The target is glycine cleavage system H protein: MALIKYTEDHEYISVEDGVGTIGITDYAQGKLGDVTFVELPKIGEKVKQGQPIAVVESVKAASDIYSPVSGEVVEINEILNDKPELINQEPEAGAWIYKLTLSDVAELDKLMDQDAYLAYASAEG

The starting binder is a nanobody, numbered sequentially along its chain: QVQLVESGGGLVQAGGSLRLSCAASESISSYTAMGWFRQAPGPEREFVATILLSDGSTYYRNSVKGRFTISRDNAKNTVYLQMNNMKPEDTAVYYCAAFERSESNPDKFDVYWGQGTQVTVSS

This is the structural model for those sequences.
């Protein structure tokens, strides 16, 4: 069973067996509008919690994607190179952006659970 | 519908402390979450802190972690925000919110707001 956590910058991380799958929430893709380009990280890239690691560009703007946790990238979703609009269609399913191995599992403890995130996103408008 | 009344706002010097209270007109245990948001001059309300009422889990905006603490007293139907080591950028109107899962969309909450309390941090 996966542990799912969220950030105030609208990223999700789904953790199973020490590997986190990261993307943006359905709320975030709605705010961005039509996604036209995704800048993926590189496999082997190391990142610290809160650092920018990817970019999602829409017709409205480019937004940095920040890593929810510290770790090392082990997989990227290369379909997004050809079909960035999948971010709009399946943001929390087929349009995951990258996976990493977590270097500090304790960093998950302060991230939002689903109910906390849904409350936050509902209030942000 | 719940009515939320904030209190405890005021003027404080930088480095000082304030405790905000949010009294609910009915049992807070009936909601999924309660929280504090703030609005400085401008259109955006900014997340400050949330508490899940089922298990007491708390969540904070990064800029207030370690300085602010959200808590609850179920017997008094009240949620608190203890604000320590306050900074001029904490100046805002602070709003209490209660969250009830929407019947029509389980991925959203219905949000009930208080009327707000002014907090001013002078340097």
């Amino acid at each position: 069973m996966a542990l799912i956590k969220y950030t105030e910058d609208h990223e999700y991380i789904s953790v199973e067996d020490g590997v986190g799958t990261i993307g943006i929430t359905d709320y975030a893709q709605g705010k961005l509008g039509d996604v036209t380009f995704v800048e993926l990280p590189k496999i082997g890239e190391k990142v610290k919690q809160g650092q920018p690691i990817a970019v999602v560009e829409s017709v409205k703007a480019a937004s940095d994607i920040y890593s929810p946790v510290s770790g090392e990238v082990v997989e990227i979703n290369e379909i997004l190179n050809d079909k960035p609009e999948l971010i709009n269609q399946e943001p929390e399913a087929g349009a995951w952006i990258y996976k990493l191995t977590l270097s500090d599992v304790a960093e998950l403890d302060k991230l939002m659970d689903q109910d906390a995130y849904l409350a936050y996103a509902s209030a942000e408008g | 519908q719940v009515q939320l009344v904030e209190s405890g706002g005021g003027l404080v010097q930088a480095g000082g402390s304030l405790r905000l209270s949010c009294a609910a007109s009915e049992s807070i245990s009936s909601y999924t979450a309660m929280g504090w948001f703030r609005q400085a001059p401008g259109p955006e309300r900014e997340f400050v802190a949330t508490i899940l009422l089922s298990d007491g889990s708390t969540y904070y905006r990064n800029s207030v972690k370690g300085r602010f603490t959200i808590s609850r007293d179920n017997a008094k139907n009240t949620v608190y925000l203890q604000m320590n080591n306050m900074k001029p950028e904490d100046t805002a109107v602070y709003y209490c919110a209660a969250f009830e899962r929407s019947e029509s969309n389980p991925d959203k909450f219905d949000v009930y707001w208080g009327q707000g309390t002014q907090v001013t941090v002078s340097s």

All structures and binding effects here are computed predictions, plausible but never measured.

Round 1 introduces T32->R/L52->S/Y59->L/P106->L into the starting binder and produces far looser predicted binding. Originally, binder T32 and L52 rest against target D115, while binder Y59 covers target L111, M112 and A116 and hydrogen-bonds to D113. Leucine cannot supply that side-chain bond, but the variant has no reliable placement, and no single edit can be blamed.

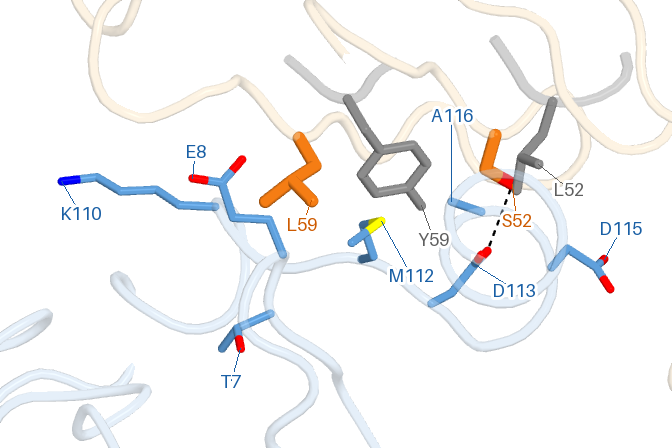
Binder edits Y59->L and L52->S near target M112, D113 and D115, with old side chains gray, new ones orange and target residues blue. Throughout, dashed lines are the polar contacts of just the one model drawn; the text follows the consensus of the predictions, so the two can differ.

In round 2, variant L52->S/F99->M/D107->Y/V111->L is modelled as a severely compromised binder. In the starting design, binder F99 lies on target A119 and A123, and binder V111 meets target S122. Such small target side chains may suit a broad ring better than flexible methionine, although the new contacts are too uncertain to check.

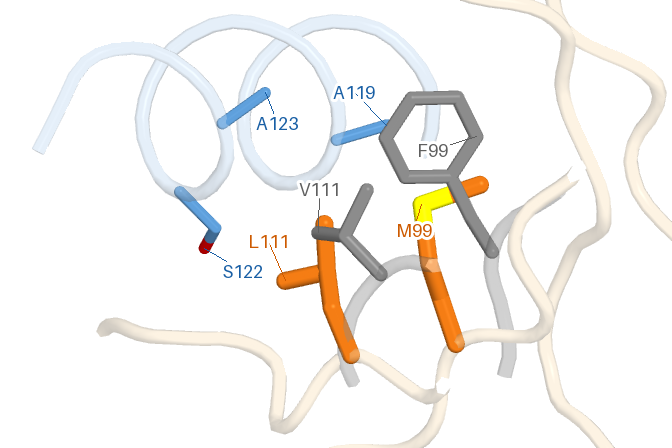
Binder edits F99->M and V111->L near target A119, S122 and A123.

Round 3 makes D107->R, and binding is expected to improve. The binder's aspartate only grazes target L118, whereas arginine forms a salt bridge with target E92. A long, positive side chain apparently reaches an acidic partner that a short, negative one cannot use. This edit is carried forward.

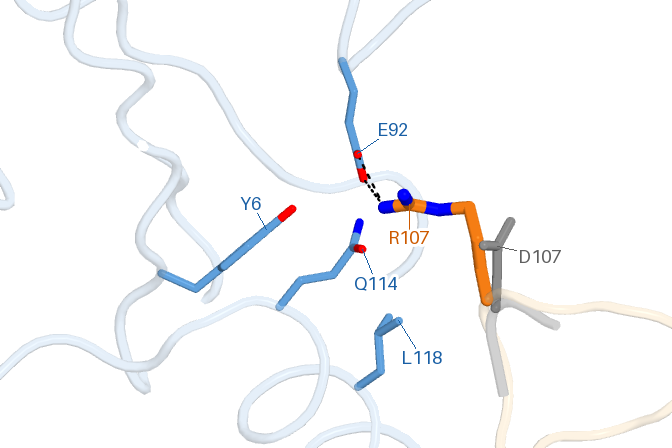
Binder edit D107->R with target E92 and L118.

Round 4 tries Y59->F/F99->N, which gives far looser predicted binding than the best design so far. Phenylalanine lacks the hydroxyl that bonds to target D113, and asparagine replaces the ring over target A119 and A123 with a small polar group. Either loss could matter, and no dependable pose emerges.

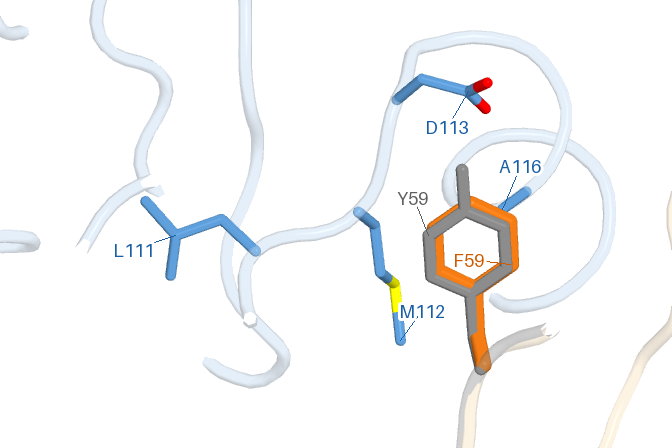
Binder edit Y59->F, laid onto the earlier pose, near target L111, M112, D113 and A116.

The round 5 variant, T32->R/F109->W, behaves in the prediction as a much weaker binder. Binder F109 normally fits against target D115, L118 and A119, with a backbone hydrogen bond to S122. Tryptophan may not fit there, or arginine may be awkward at binder position 32 despite the negative charge of target D115. The uncertain structure leaves both possibilities open.

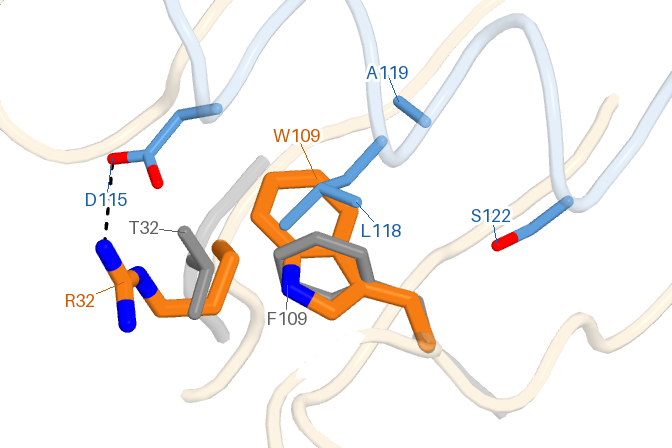
Binder edits F109->W and T32->R near target D115, L118, A119 and S122.

With L52->V in round 6, binding is expected to weaken. Leucine touches target D115 and A116, but the shorter valine keeps only A116. Binder D55 also ends up near target D113, pairing two negative charges. Lost packing and added repulsion plausibly explain the cost in this design, and leucine stays.

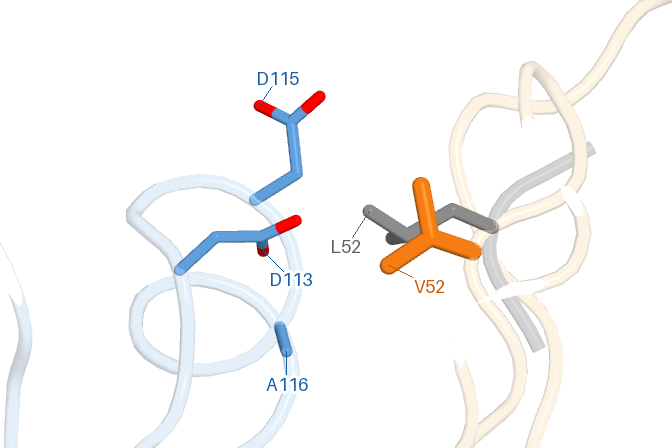
Binder edit L52->V with target D113, D115 and A116.

Round 7 brings T32->V/K108->L and produces tighter predicted binding than the best design so far. Valine, shaped like threonine, preserves the contact with target D115. Where lysine merely brushes target S122, leucine settles against both A121 and S122. Binder F99 also gains target S122, and binder R107 forms a salt bridge with target D26. Fuller packing along the helix probably helps, though neither edit is tested alone. Both are kept.

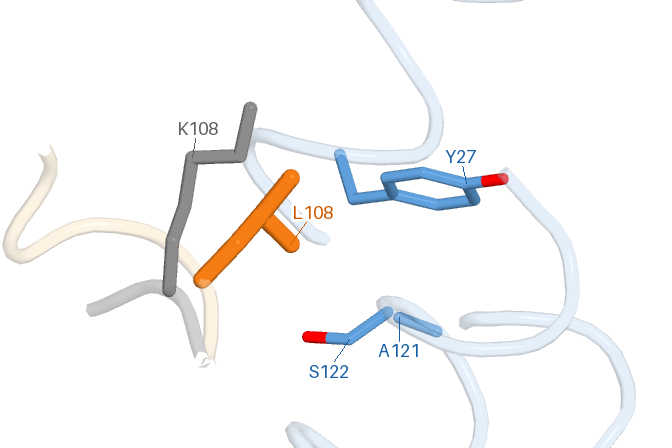
Binder edit K108->L with target Y27, A121 and S122.

In round 8, variant V32->I/L52->V/F99->V/F109->Y is computed to be a far poorer binder. All four original side chains lie along the target helix from D115 to A123. Resizing them together may spoil the match between the surfaces, even though each keeps considerable nonpolar character. The variant cannot be placed with confidence.

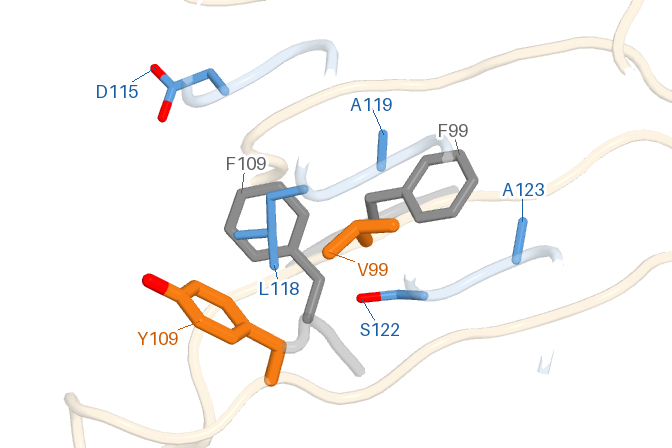
Binder edits F109->Y and F99->V near target D115, L118, A119 and A123.

Round 9 makes only F99->V/F109->Y, and binding is expected to suffer greatly. The pose is again unreliable, so this pair does damage without the other edits of round 8. Valine offers less surface to target A119, S122 and A123, while tyrosine adds a hydroxyl that may be costly to bury. Their separate effects remain unknown.

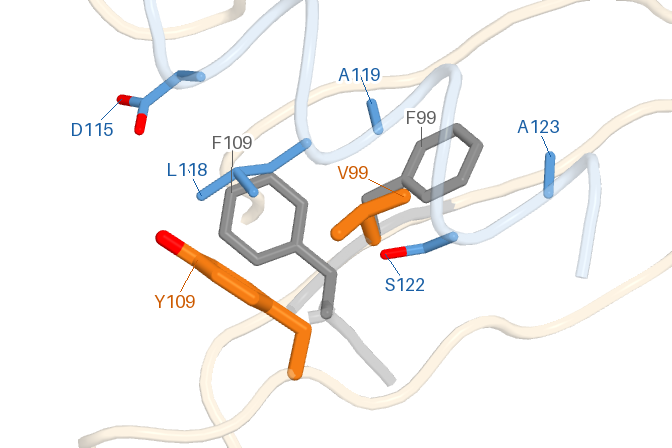
Binder edits F109->Y and F99->V, laid onto the earlier pose, near target L118, A119, S122 and A123.

In round 10, L52->R produces far looser predicted binding than the best design so far. Arginine might seem a natural partner for target D115, yet no trustworthy pose results. The space beside target D115 and A116 probably prefers a compact nonpolar side chain: a nearby opposite charge does not guarantee a salt bridge.

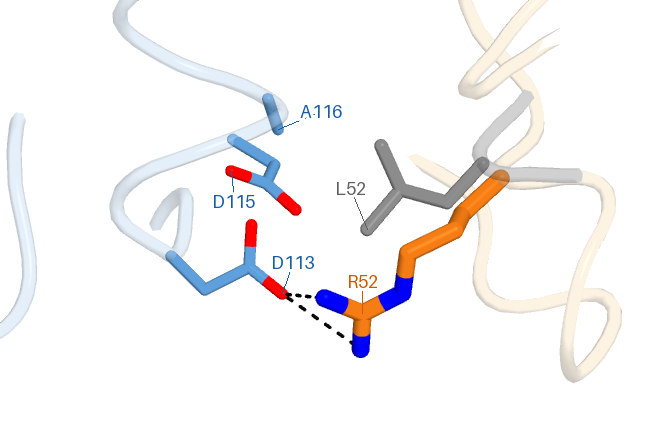
Binder edit L52->R with target D113, D115 and A116.

The round 11 variant, L52->D/R101->E/L108->F/F109->A, is modelled as a greatly weakened binder. Binder R101 normally forms a salt bridge with target D115. The edits remove it, put two acids at positions facing D115, and strip away the ring of binder F109. Repulsion and lost packing are both reasonable suspects, though the new contacts are unresolved.

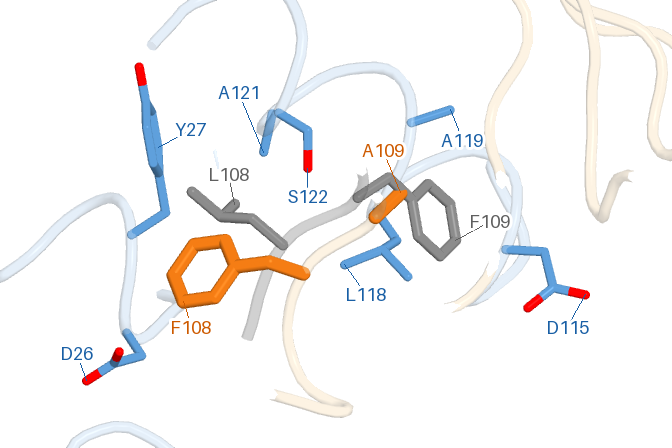
Binder edits F109->A and L108->F near target Y27, D115, L118 and S122.

With R101->L/L108->P/F109->L/V111->L in round 12, binding is expected to fall sharply. These CDR3 positions engage the target helix between D115 and S122. Proline could distort the loop just beside the backbone hydrogen bond from binder position 109 to target S122, but with four edits and no settled pose, that is conjecture.

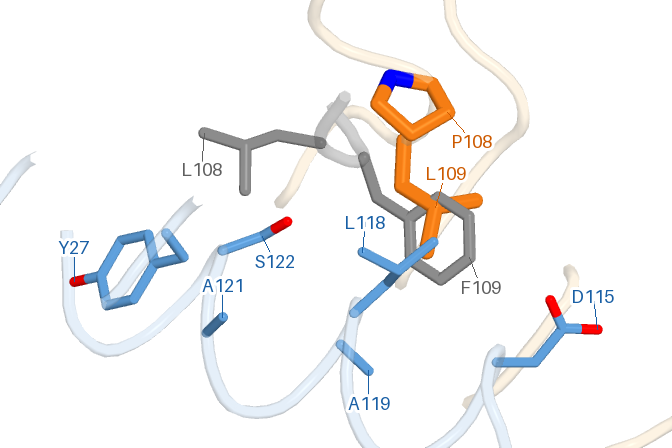
Binder edits F109->L and L108->P, laid onto the earlier pose, near target L118, A121 and S122.

Round 13 tests L52->Y/F99->W/R107->Y/L108->F, which yields much looser predicted binding than the best design so far. Three packing side chains grow, and tyrosine cannot maintain the salt bridge from binder R107 to target D26. Crowding or the missing charge may explain why no convincing complex forms.

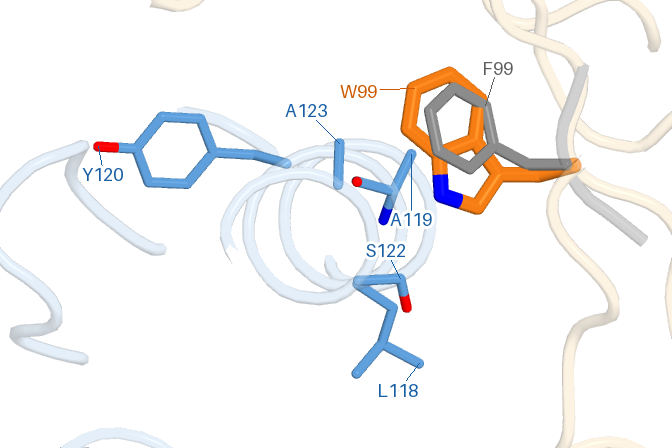
Binder edit F99->W, laid onto the earlier pose, near target A119, S122 and A123.

In round 14, variant L52->R/F109->N is predicted to be a severely compromised binder. Its pose is uncertain, as with L52->R alone. Asparagine gives up the ring that covers target L118 and A119, but any further cost cannot be separated from that of the arginine.

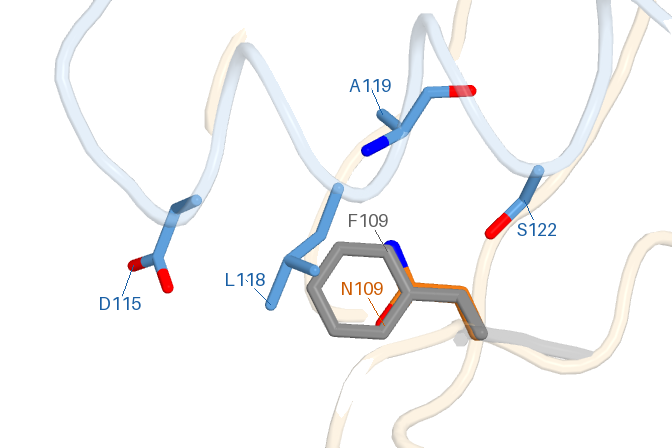
Binder edit F109->N near target D115, L118, A119 and S122.

Round 15 makes Y31->F/L52->V/S54->H/R101->I, and binding is expected to improve. Binder position 31 has no lasting target contact before or after, H54 gains only a glancing touch on target D115, and I101 gives up the salt bridge to it. Unlike in round 6, binder V52 reaches both target D115 and A116. Binder T50 gains packing on target A116, as does binder Y59 on target D113, although binder D55 again approaches that acid.

CDR2 may be sitting more snugly, but the contacts do not fully explain the gain or assign it to one edit. An edit that hurts alone can evidently belong to a helpful combination. All four are carried forward.

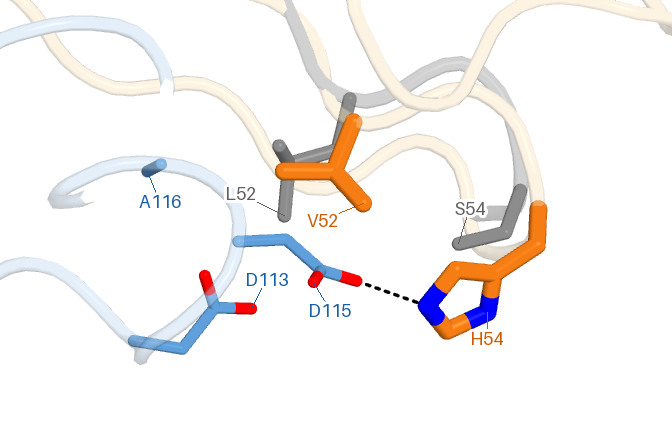
Binder edits L52->V and S54->H with target D113, D115 and A116.

In round 16, Y59->H produces looser predicted binding than the best design so far. Tyrosine spans target L111, M112, D113 and A116 and hydrogen-bonds to D113, whereas histidine retains only M112. Binder T50 also loses target A116, while binder R107 adds packing on target D26. The smaller ring seems unable to match tyrosine's reach, and Y59 stays.

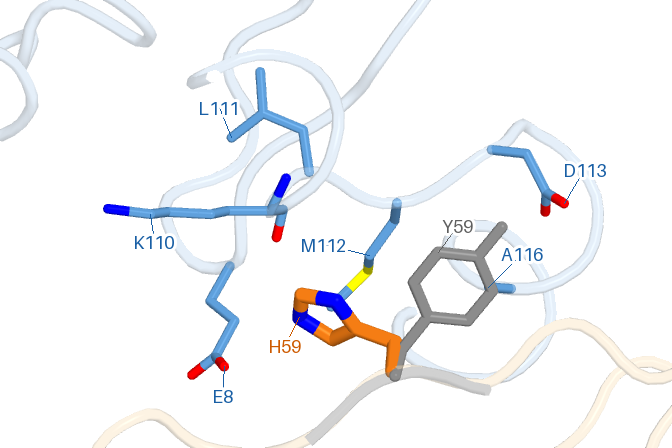
Binder edit Y59->H with target L111, M112, D113 and A116.

The best design overall comes from round 15 and carries Y31->F/T32->V/L52->V/S54->H/R101->I/D107->R/K108->L. It is predicted to bind far better than the start, with a confidently modelled interface.

Its sequence is: QVQLVESGGGLVQAGGSLRLSCAASESISSFVAMGWFRQAPGPEREFVATIVLHDGSTYYRNSVKGRFTISRDNAKNTVYLQMNNMKPEDTAVYYCAAFEISESNPRLFDVYWGQGTQVTVSS

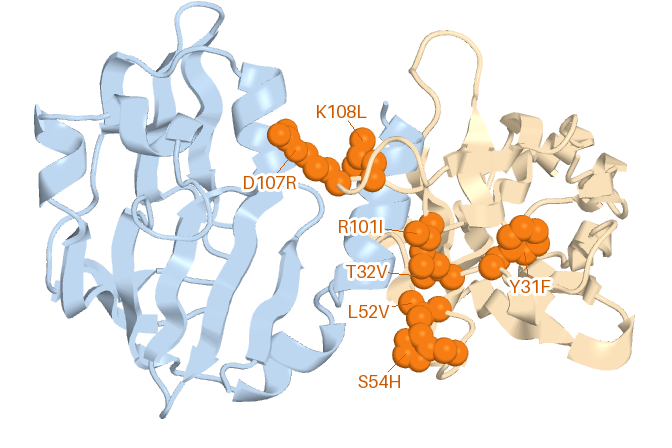
The whole final complex, with the target pale blue, the binder pale orange and side chains that differ from the start as orange spheres.

The predictions favor a binder that covers the target helix from D115 to A123 with closely fitting, mostly nonpolar side chains. Binder F99 and F109 lie around target A119, supported by L108 and V111 at target S122. In the binder's framework, F37 and W113 meet target A123, and F47 meets target E8, M112 and Y120. Every variant replacing F99 or F109 fares much worse, though neither is changed alone.

At binder position 59, the predictions prefer tyrosine, which combines broad packing with a hydrogen bond to target D113. Positions 32 and 52 suit compact side chains, both valine in the final combination. Position 107 favors arginine, within reach of target E92 or D26, whereas the salt bridge from binder position 101 can be given up alongside other edits.

The clearest things to avoid are arginine at binder position 52 and histidine at 59. The predictions also disfavor combinations that resize the two central phenylalanines or make them polar.